Tuning a nanobody against a tick peflin-like protein

The target is a peflin-like protein from the tick genus Rhipicephalus, possibly just one domain of it. The binder is a nanobody, a single antibody domain with three variable loops, CDR1 to CDR3.

Target sequence: MDSRVVEEFIRRVGQRRTHPPIYLRTAALVLEFCTIRGATDCDDLLNMGCQAIQYWASVFQEFDLDRSGFVSNRGLEAALRECGYPVTGDLLACLCGVYSKDGRVFVDVFVKVCAVVGSVCP

Starting nanobody: QVQLVESGGGLVQAGGSLRLSCAASGFTTTRLVVYWYRQAPGKEREWVAAINVRTGETRYADSVKGRFTISRDNAKNTVYLQMNSLKPEDTAVYYCNVNAIDYDGISYDYWGQGTQVTVSA

Backbone model:
Amino acid sequence: MDSRVVEEFIRRVGQRRTHPPIYLRTAALVLEFCTIRGATDCDDLLNMGCQAIQYWASVFQEFDLDRSGFVSNRGLEAALRECGYPVTGDLLACLCGVYSKDGRVFVDVFVKVCAVVGSVCP
Amino acid sequence: QVQLVESGGGLVQAGGSLRLSCAASGFTTTRLVVYWYRQAPGKEREWVAAINVRTGETRYADSVKGRFTISRDNAKNTVYLQMNSLKPEDTAVYYCNVNAIDYDGISYDYWGQGTQVTVSA
């Protein structure tokens, strides 16, 4: 992935709200997800990436009723199911072990998890 | 056009009840969490309760648990806040609030005009 495309994507995401910008690795994972899902040129890739973050953020918001910026491990499972990623059992435990901090999954991490899981779920 | 309109406020004696309504229209998505906030004179706006209108899941601030109940009527696009066992410290302007991501990808924070609740001793 061209680093200029990743940097332009980060810039576009940051323009849409006052939320913290996504990290470089998260941005790369989202754009890889979009490529797997059939993005064909730079504009298509950037637009699809922004739409994916928009969708995942809207789902996260539904499960972050306290507006805390994080969900619990149970909230992560529920939010992934809502996105169409029915992770269970050992996979969910692994995702929580890698990504959860003290039982908390922050929105930027949720986006990363969705990009990773969505890349391997048809 | 997006609109949130609160109603049902008024004057009530301590121990009494009121039901507030929040009528919502013009939203392009059903993925909404509706919040109630309140603001007493000279104080910061504080969160009271939330409901996910799609799933029915609710949350409450500790100060109102057991006394307030948030509910929905999706056919009417209306959320209710049933306030029981009211105390003078519940006196405030009550606001409903939605944060929604529009199809342009931008997050918007929508507020109603507020409804006054006054609880006399």
């Amino acid at each position: 992935m061209d680093s200029r495309v990743v940097e332009e994507f980060i810039r576009r995401v940051g323009q849409r709200r006052t939320h913290p910008p996504i990290y470089l690795r998260t941005a790369a994972l989202v754009l890889e997800f979009c490529t797997i899902r059939g993005a064909t040129d730079c504009d298509d890739l950037l637009n699809m990436g922004c739409q994916a973050i928009q969708y995942w953020a809207s789902v996260f918001q539904e499960f972050d009723l306290d507006r805390s910026g994080f969900v619990s491990n149970r909230g992560l499972e529920a939010a992934l199911r809502e996105c169409g990623y029915p992770v269970t059992g050992d996979l969910l435990a692994c995702l929580c072990g890698v990504y959860s901090k003290d039982g908390r999954v922050f929105v930027d991490v949720f986006v990363k998890v969705c990009a990773v899981v969505g890349s391997v779920c048809p | 056009q997006v609109q949130l309109v609160e109603s049902g406020g008024g004057l009530v004696q301590a121990g009494g009840s009121l039901r507030l309504s929040c009528a919502a229209s013009g939203f392009t998505t059903t993925r909404l969490v509706v919040y109630w906030y309140r603001q007493a004179p000279g104080k910061e706006r504080e969160w009271v309760a939330a409901i996910n209108v799609r799933t029915g899941e609710t949350r409450y601030a500790d100060s109102v648990k057991g006394r307030f109940t948030i509910s929905r009527d999706n056919a009417k696009n209306t959320v209710y806040l049933q306030m029981n066992s009211l105390k003078p410290e519940d006196t405030a302007v009550y606001y409903c609030n939605v944060n929604a991501i529009d199809y342009d990808g931008i997050s918007y924070d929508y507020w109603g005009q507020g409804t006054q609740v006054t609880v006399s001793a």

The site is a mostly helical patch, running from target Q54 into a loop at D64 to R67 and taking in nearby S72, R74, G75, A78 and E82. Residues are numbered sequentially along each chain, with no antibody numbering scheme.

Every structure and outcome here comes from computer prediction, and none is a lab measurement. Each candidate is compared with the working design, the best so far, which is initially the starting nanobody.

1. What does R31→F/R54→N do in CDR1 and CDR2? Result: the candidate ranks worse. Each of these binder arginines forms salt bridges with target E62 and E82. With neutral residues in their place, the nanobody has no reliable modelled position. Lost charge pairing is a plausible cause, though the changes cannot be judged separately.

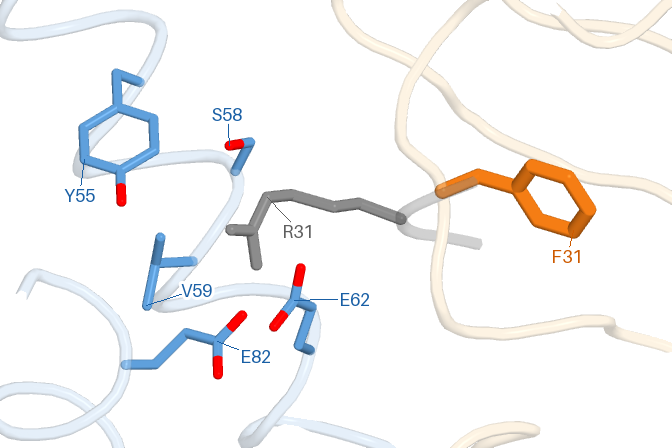
R31→F near target S58, E62 and E82, with the old side chain in gray, the new one in orange and target residues in blue. The close-ups each come from a single predicted structure, whose polar contacts are dashed; some don't hold up in repeat predictions, and the text doesn't count them.

2. How about R31→S alone? Result: a predicted loss. Serine is short and uncharged, so it cannot reproduce the arginine's pairing with target E62 and E82. The binding arrangement becomes uncertain even with binder R54 in place, suggesting that R31 matters in its own right.

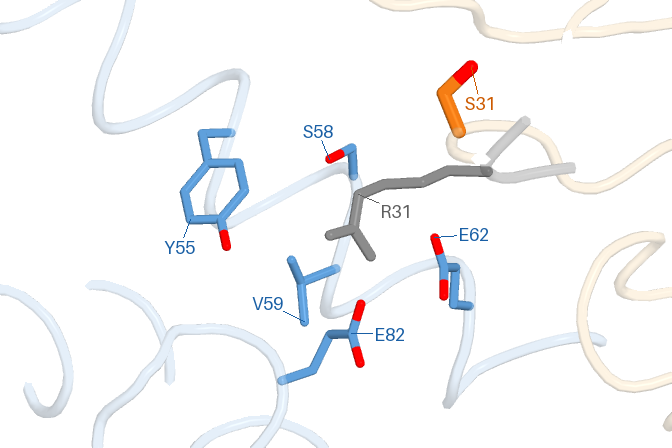
R31→S near target S58, E62 and E82.

3. What happens with R31→F/S107→F, in CDR1 and CDR3? Result: the predicted effect is negative. Binder S107 rests against target R17, and an aromatic ring can in principle stack with arginine. However, R31's charge is gone again and no trustworthy complex emerges, so S107→F cannot be assessed on its own.

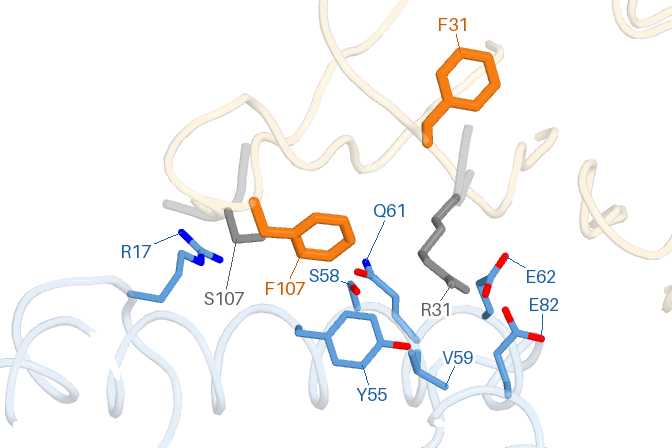
S107→F/R31→F laid onto the earlier design's pose, near target R17, Q61, E62 and E82.

4. What does T55→V do in CDR2? Result: a large predicted gain, and this becomes the working design. The threonine has no consistent target contact, while valine, similar in shape but nonpolar, just grazes target F63. Elsewhere, binder R31 gains a hydrogen bond to target S58, and binder W47 and A50 meet target D66 and L65, respectively. Binder R31 lets go of target E82, and binder E57 slips away from target L65. The light touch on F63 hardly explains so large an effect, so the wider resettling may contribute.

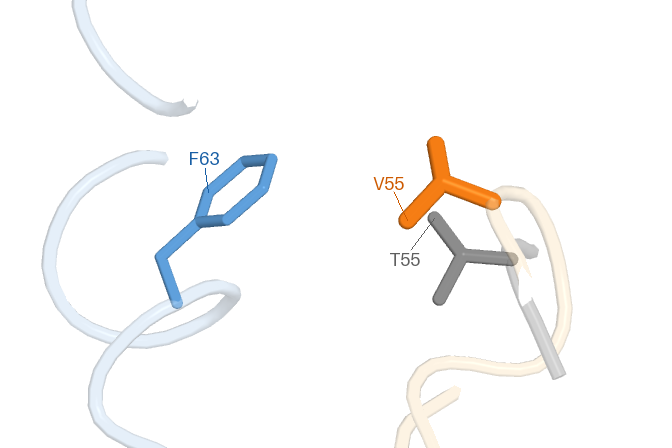
T55→V beside target F63.

5. How does V33→R/T58→E fare, in CDR1 and CDR2? Result: the ranking is about level, so the working design stays. Binder V33 lies against target E62 and L65. Arginine keeps those contacts and hydrogen-bonds to Q61 and the D64 backbone, but brings its positive charge close to target R67. Position 58 only brushes target L65 either way. Among other shifts, binder R31 swaps its salt bridge from target E62 to E82, and binder Y37 loses its hydrogen bond to R67. Gains and costs may cancel.

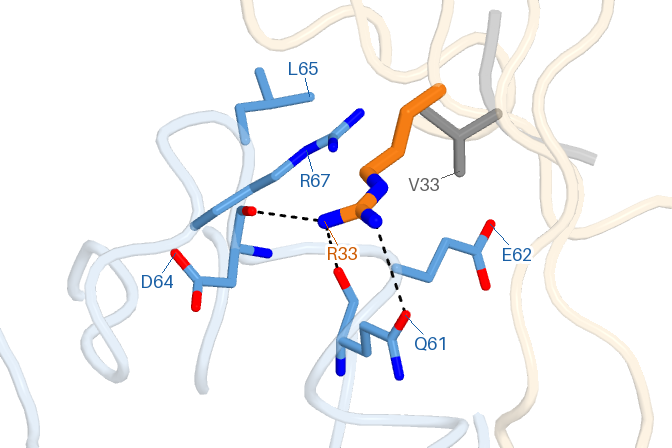
V33→R among target Q61, E62, D64, L65 and R67.

6. What about D104→Y in CDR3? Result: it is predicted to be very damaging, leaving no dependable pose. Binder D104 hydrogen-bonds to target Q54 through its backbone, which tyrosine could also do, so the contacts don't explain the outcome. The bulky ring or the lost charge may alter the loop's shape.

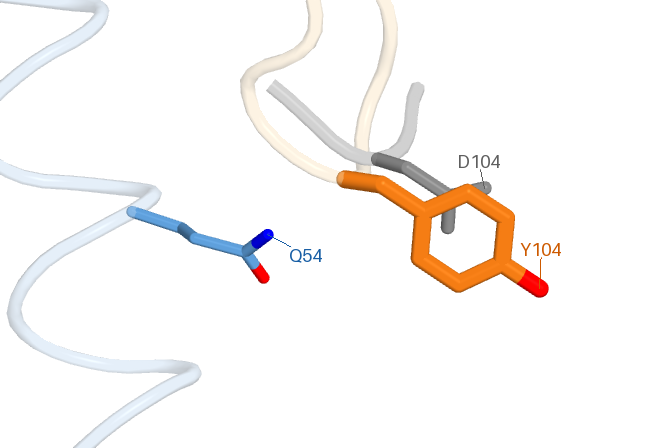
D104→Y beside target Q54.

7. What follows from R54→M/R59→F in CDR2? Result: the candidate ranks far worse. Binder R54 pairs with target E62 and E82, while binder R59 lies along target L65 and forms a salt bridge with D66. The replacements offer hydrophobic surface but no charge for these acids, which may be why the model cannot place the nanobody with confidence. Neither change is tested alone.

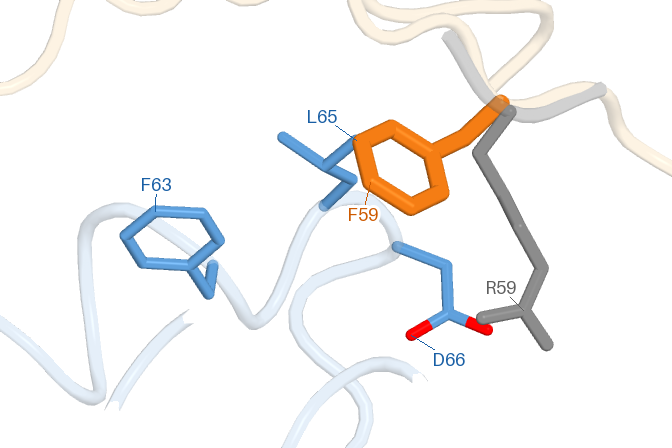
R59→F laid onto the earlier design's pose, near target F63, L65 and D66.

8. How does Y35→D affect the interface at CDR1? Result: a large predicted loss, with no clear docking arrangement. Binder Y35 leans against target R67 and hydrogen-bonds to it. Aspartate looks like a natural partner for arginine, but it is much shorter and has no ring. Reach and contact surface probably count for more here than opposite charge.

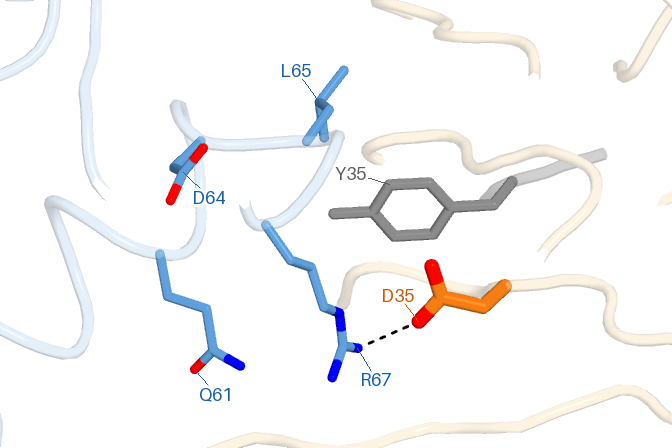
Y35→D near target Q61, D64, L65 and R67.

9. What does R31→W do in the working design? Result: it is expected to hurt badly. Binder R31 now hydrogen-bonds to target S58 and lies against E62, forming a salt bridge with it. Tryptophan is large but cannot supply that charge pair, and the modelled complex becomes unreliable.

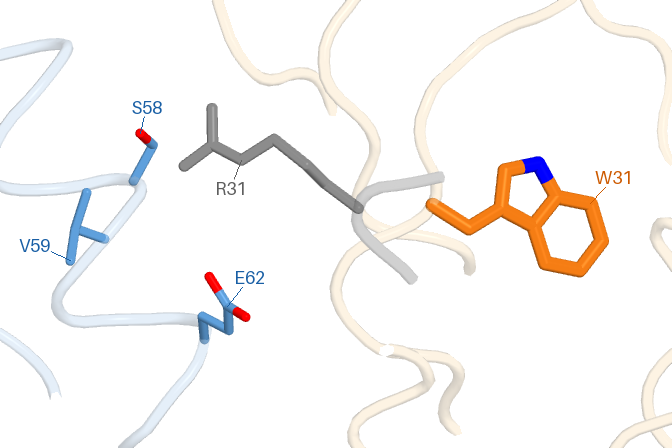
R31→W near target S58, V59 and E62.

10. And R31→S, now alongside V55? Result: the predicted effect is strongly negative, again without a settled pose. Serine lacks the length and charge that let arginine engage target S58 and E62 together. Valine at binder position 55 does not make up for it.

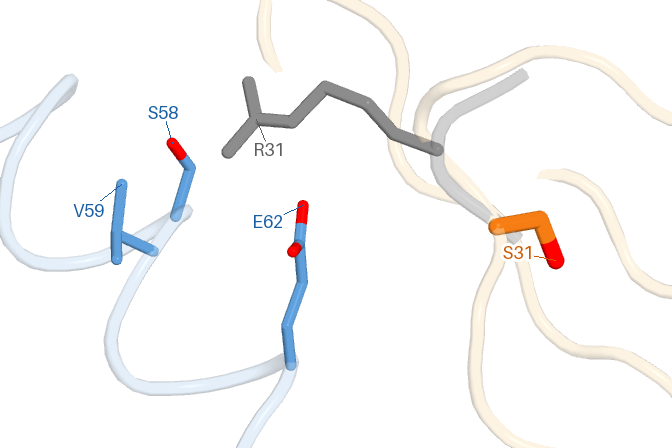
R31→S near target S58, V59 and E62.

11. What about R31→Q? Result: this candidate ranks much worse, and its placement is uncertain. Glutamine is fairly long and can donate hydrogen bonds, but it cannot form a salt bridge with target E62. Polarity alone appears to be insufficient.

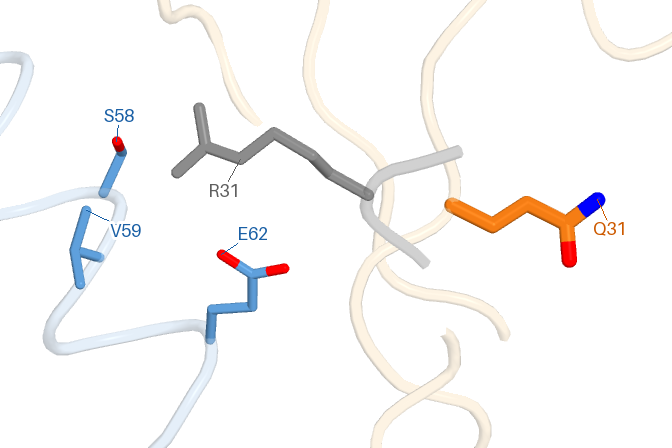
R31→Q laid onto the earlier design's pose, near target S58, V59 and E62.

12. How does R31→Y compare? Result: another steep predicted loss. Tyrosine offers a ring and a hydroxyl in place of arginine's contacts with target S58 and E62, yet no convincing complex forms. The replacements at this position vary widely in size and polarity, and their shared lack of positive charge is the simplest explanation.

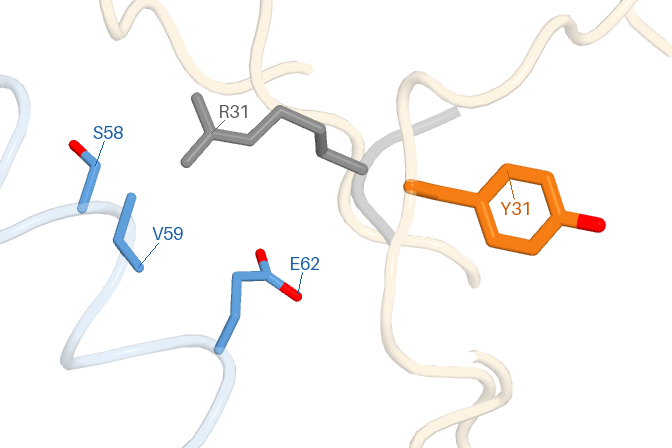
R31→Y near target S58, V59 and E62.

13. What happens with A50→Q in CDR2? Result: the change is predicted to be highly damaging. Binder A50 sits against target L65, a contact well suited to a small nonpolar side chain. Glutamine is longer and polar and may crowd the leucine, though the new pose is too uncertain to confirm a clash.

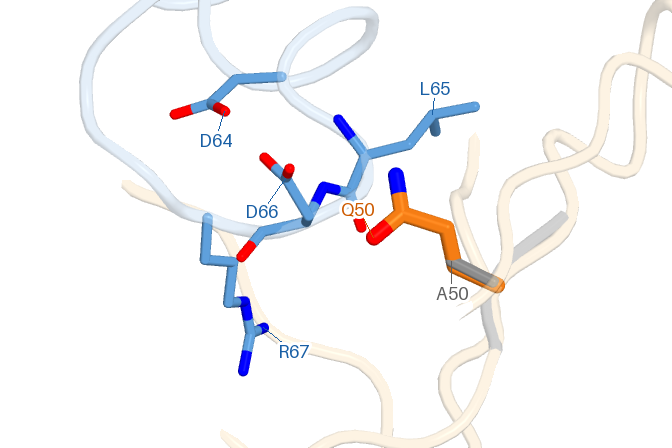
A50→Q laid onto the earlier design's pose, near target D64, L65, D66 and R67.

14. What does G105→N do in CDR3? Result: it is expected to help, and it joins V55 in the working design. Glycine only skims target Q54 and S58. Asparagine settles against Q54, Y55 and S58 and hydrogen-bonds to S58. Its backbone also bonds to Q54, while binder D104 loses the equivalent bond. A modest polar side chain seems to fill unused space along this helix.

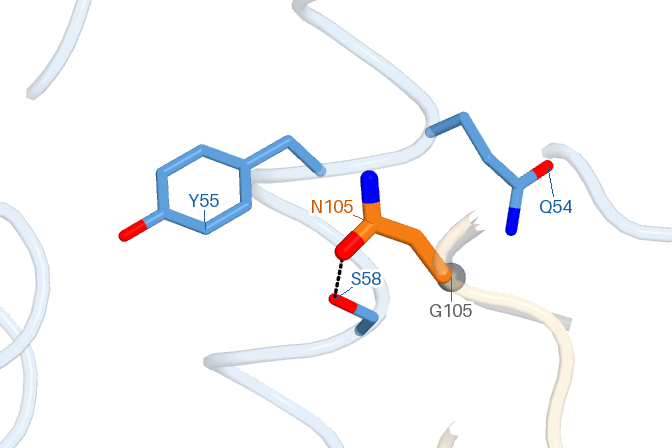
G105→N beside target Q54, Y55 and S58.

15. How about N97→E in CDR3? Result: it is predicted to be tolerated, with no real gain, and is not carried forward. Binder N97's hydrogen bond to target R67 becomes a salt bridge. Charged groups are costly to pull out of water, which may offset the added attraction.

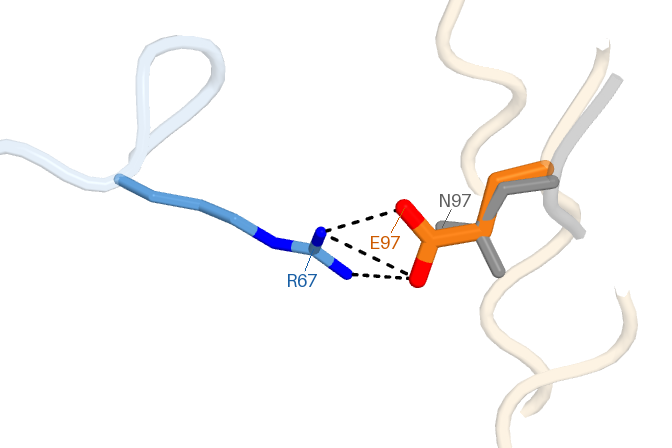
N97→E beside target R67.

16. What comes of E57→I in CDR2? Result: the predicted effect is roughly neutral, and the working design is unchanged. Binder E57 has only glancing contact with target L65 and R74. Isoleucine nestles against F63 and L65, a sensible hydrophobic match, but binder R59 loses close contact with target D66. The new packing may simply balance that loss.

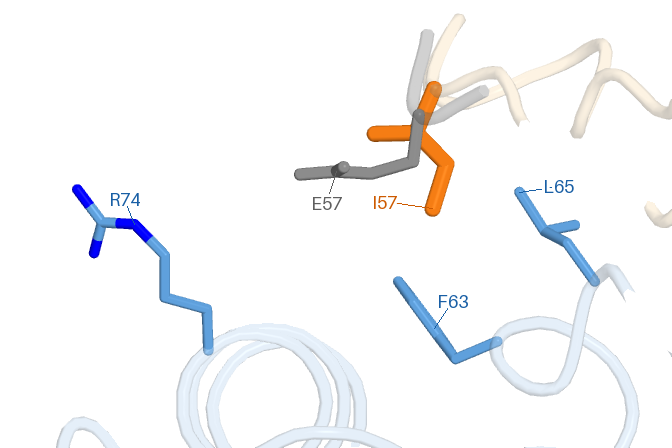
E57→I near target F63, L65 and R74.

17. What do E57→M/N99→L do together, in CDR2 and CDR3? Result: the candidate ranks better, and both changes enter the working design. Where glutamate is barely in contact, flexible methionine stretches across target F63, L65 and R74. At binder position 99, leucine trades asparagine's hydrogen bond to target Q61 for packing against it. Binder W47 now rests on target L65 and hydrogen-bonds to its backbone, while binder V33 leaves L65. Better nonpolar coverage may explain the gain, but neither change can take sole credit.

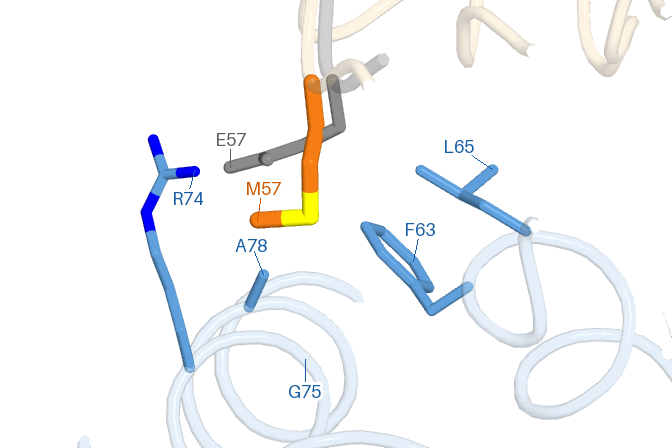
E57→M near target F63, L65, R74, G75 and A78.

18. How does R31→N/M57→L fare, in CDR1 and CDR2? Result: a large predicted loss, so the working design stands. Asparagine hardly reaches target E62 and lacks arginine's salt bridge and its hydrogen bond to S58. Leucine keeps target L65 but gives up F63 and R74. Binder W47 and V55 also lose hold of L65 and F63, respectively, despite new contacts from binder N52, I101 and Y103. The earlier candidates make R31→N a likely cause, but M57→L may contribute.

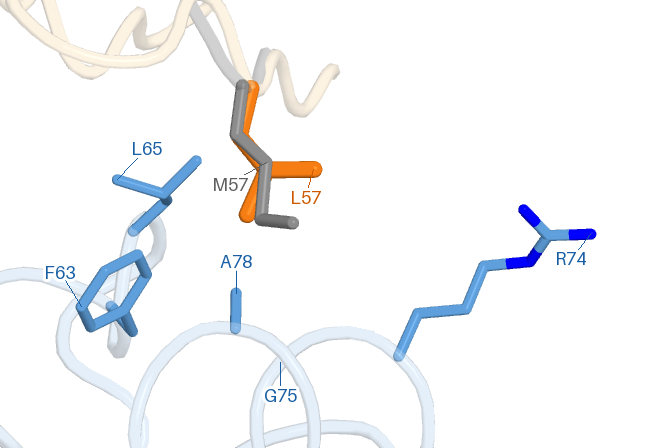
M57→L near target F63, L65, R74, G75 and A78.

The best design overall is candidate 17, carrying T55→V/E57→M/N99→L/G105→N. It ranks far better than the start, and its interface is predicted with confidence.

Final nanobody: QVQLVESGGGLVQAGGSLRLSCAASGFTTTRLVVYWYRQAPGKEREWVAAINVRVGMTRYADSVKGRFTISRDNAKNTVYLQMNSLKPEDTAVYYCNVLAIDYDNISYDYWGQGTQVTVSA

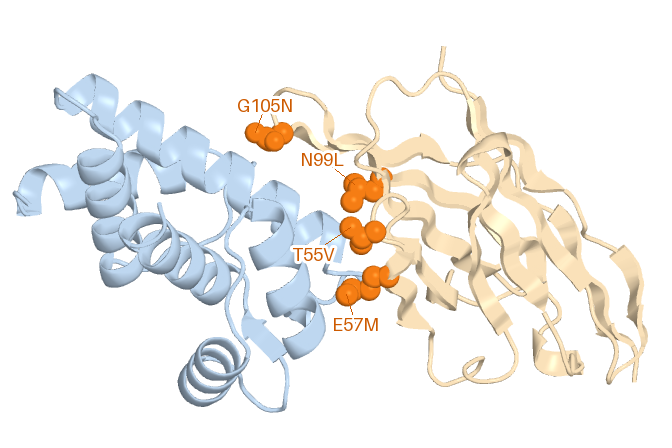
The final complex, with the target in pale blue, the binder in pale orange and side chains that differ from the start as orange spheres.

So what does this target want? The predictions favor positive charge facing its acidic residues. The clearest case is arginine at binder position 31, which engages target E62 and S58. Binder R54 and R59 pair with target E82 and D66, though they are only ever changed alongside another residue.

Around target F63 and L65, the predictions favor nonpolar side chains that fit: a small alanine at binder position 50, valine at 55 and methionine at 57, supported by framework W47. Methionine's gain comes jointly with binder L99, which faces target Q61, and isoleucine at 57 brings none.

At target R67, the favored arrangement keeps the ring of binder Y35, with polar support from Y37, N97 and D109. Along the helix carrying target Q54 and S58, asparagine is preferred to glycine at binder position 105.

The changes to avoid, by these predictions, are neutral replacements for binder R31, joint removal of R54 and R59, aspartate at 35, glutamine at 50 and tyrosine at 104. An extra hydrogen bond or salt bridge does not guarantee a predicted gain, so judge each change by what happens across the whole interface.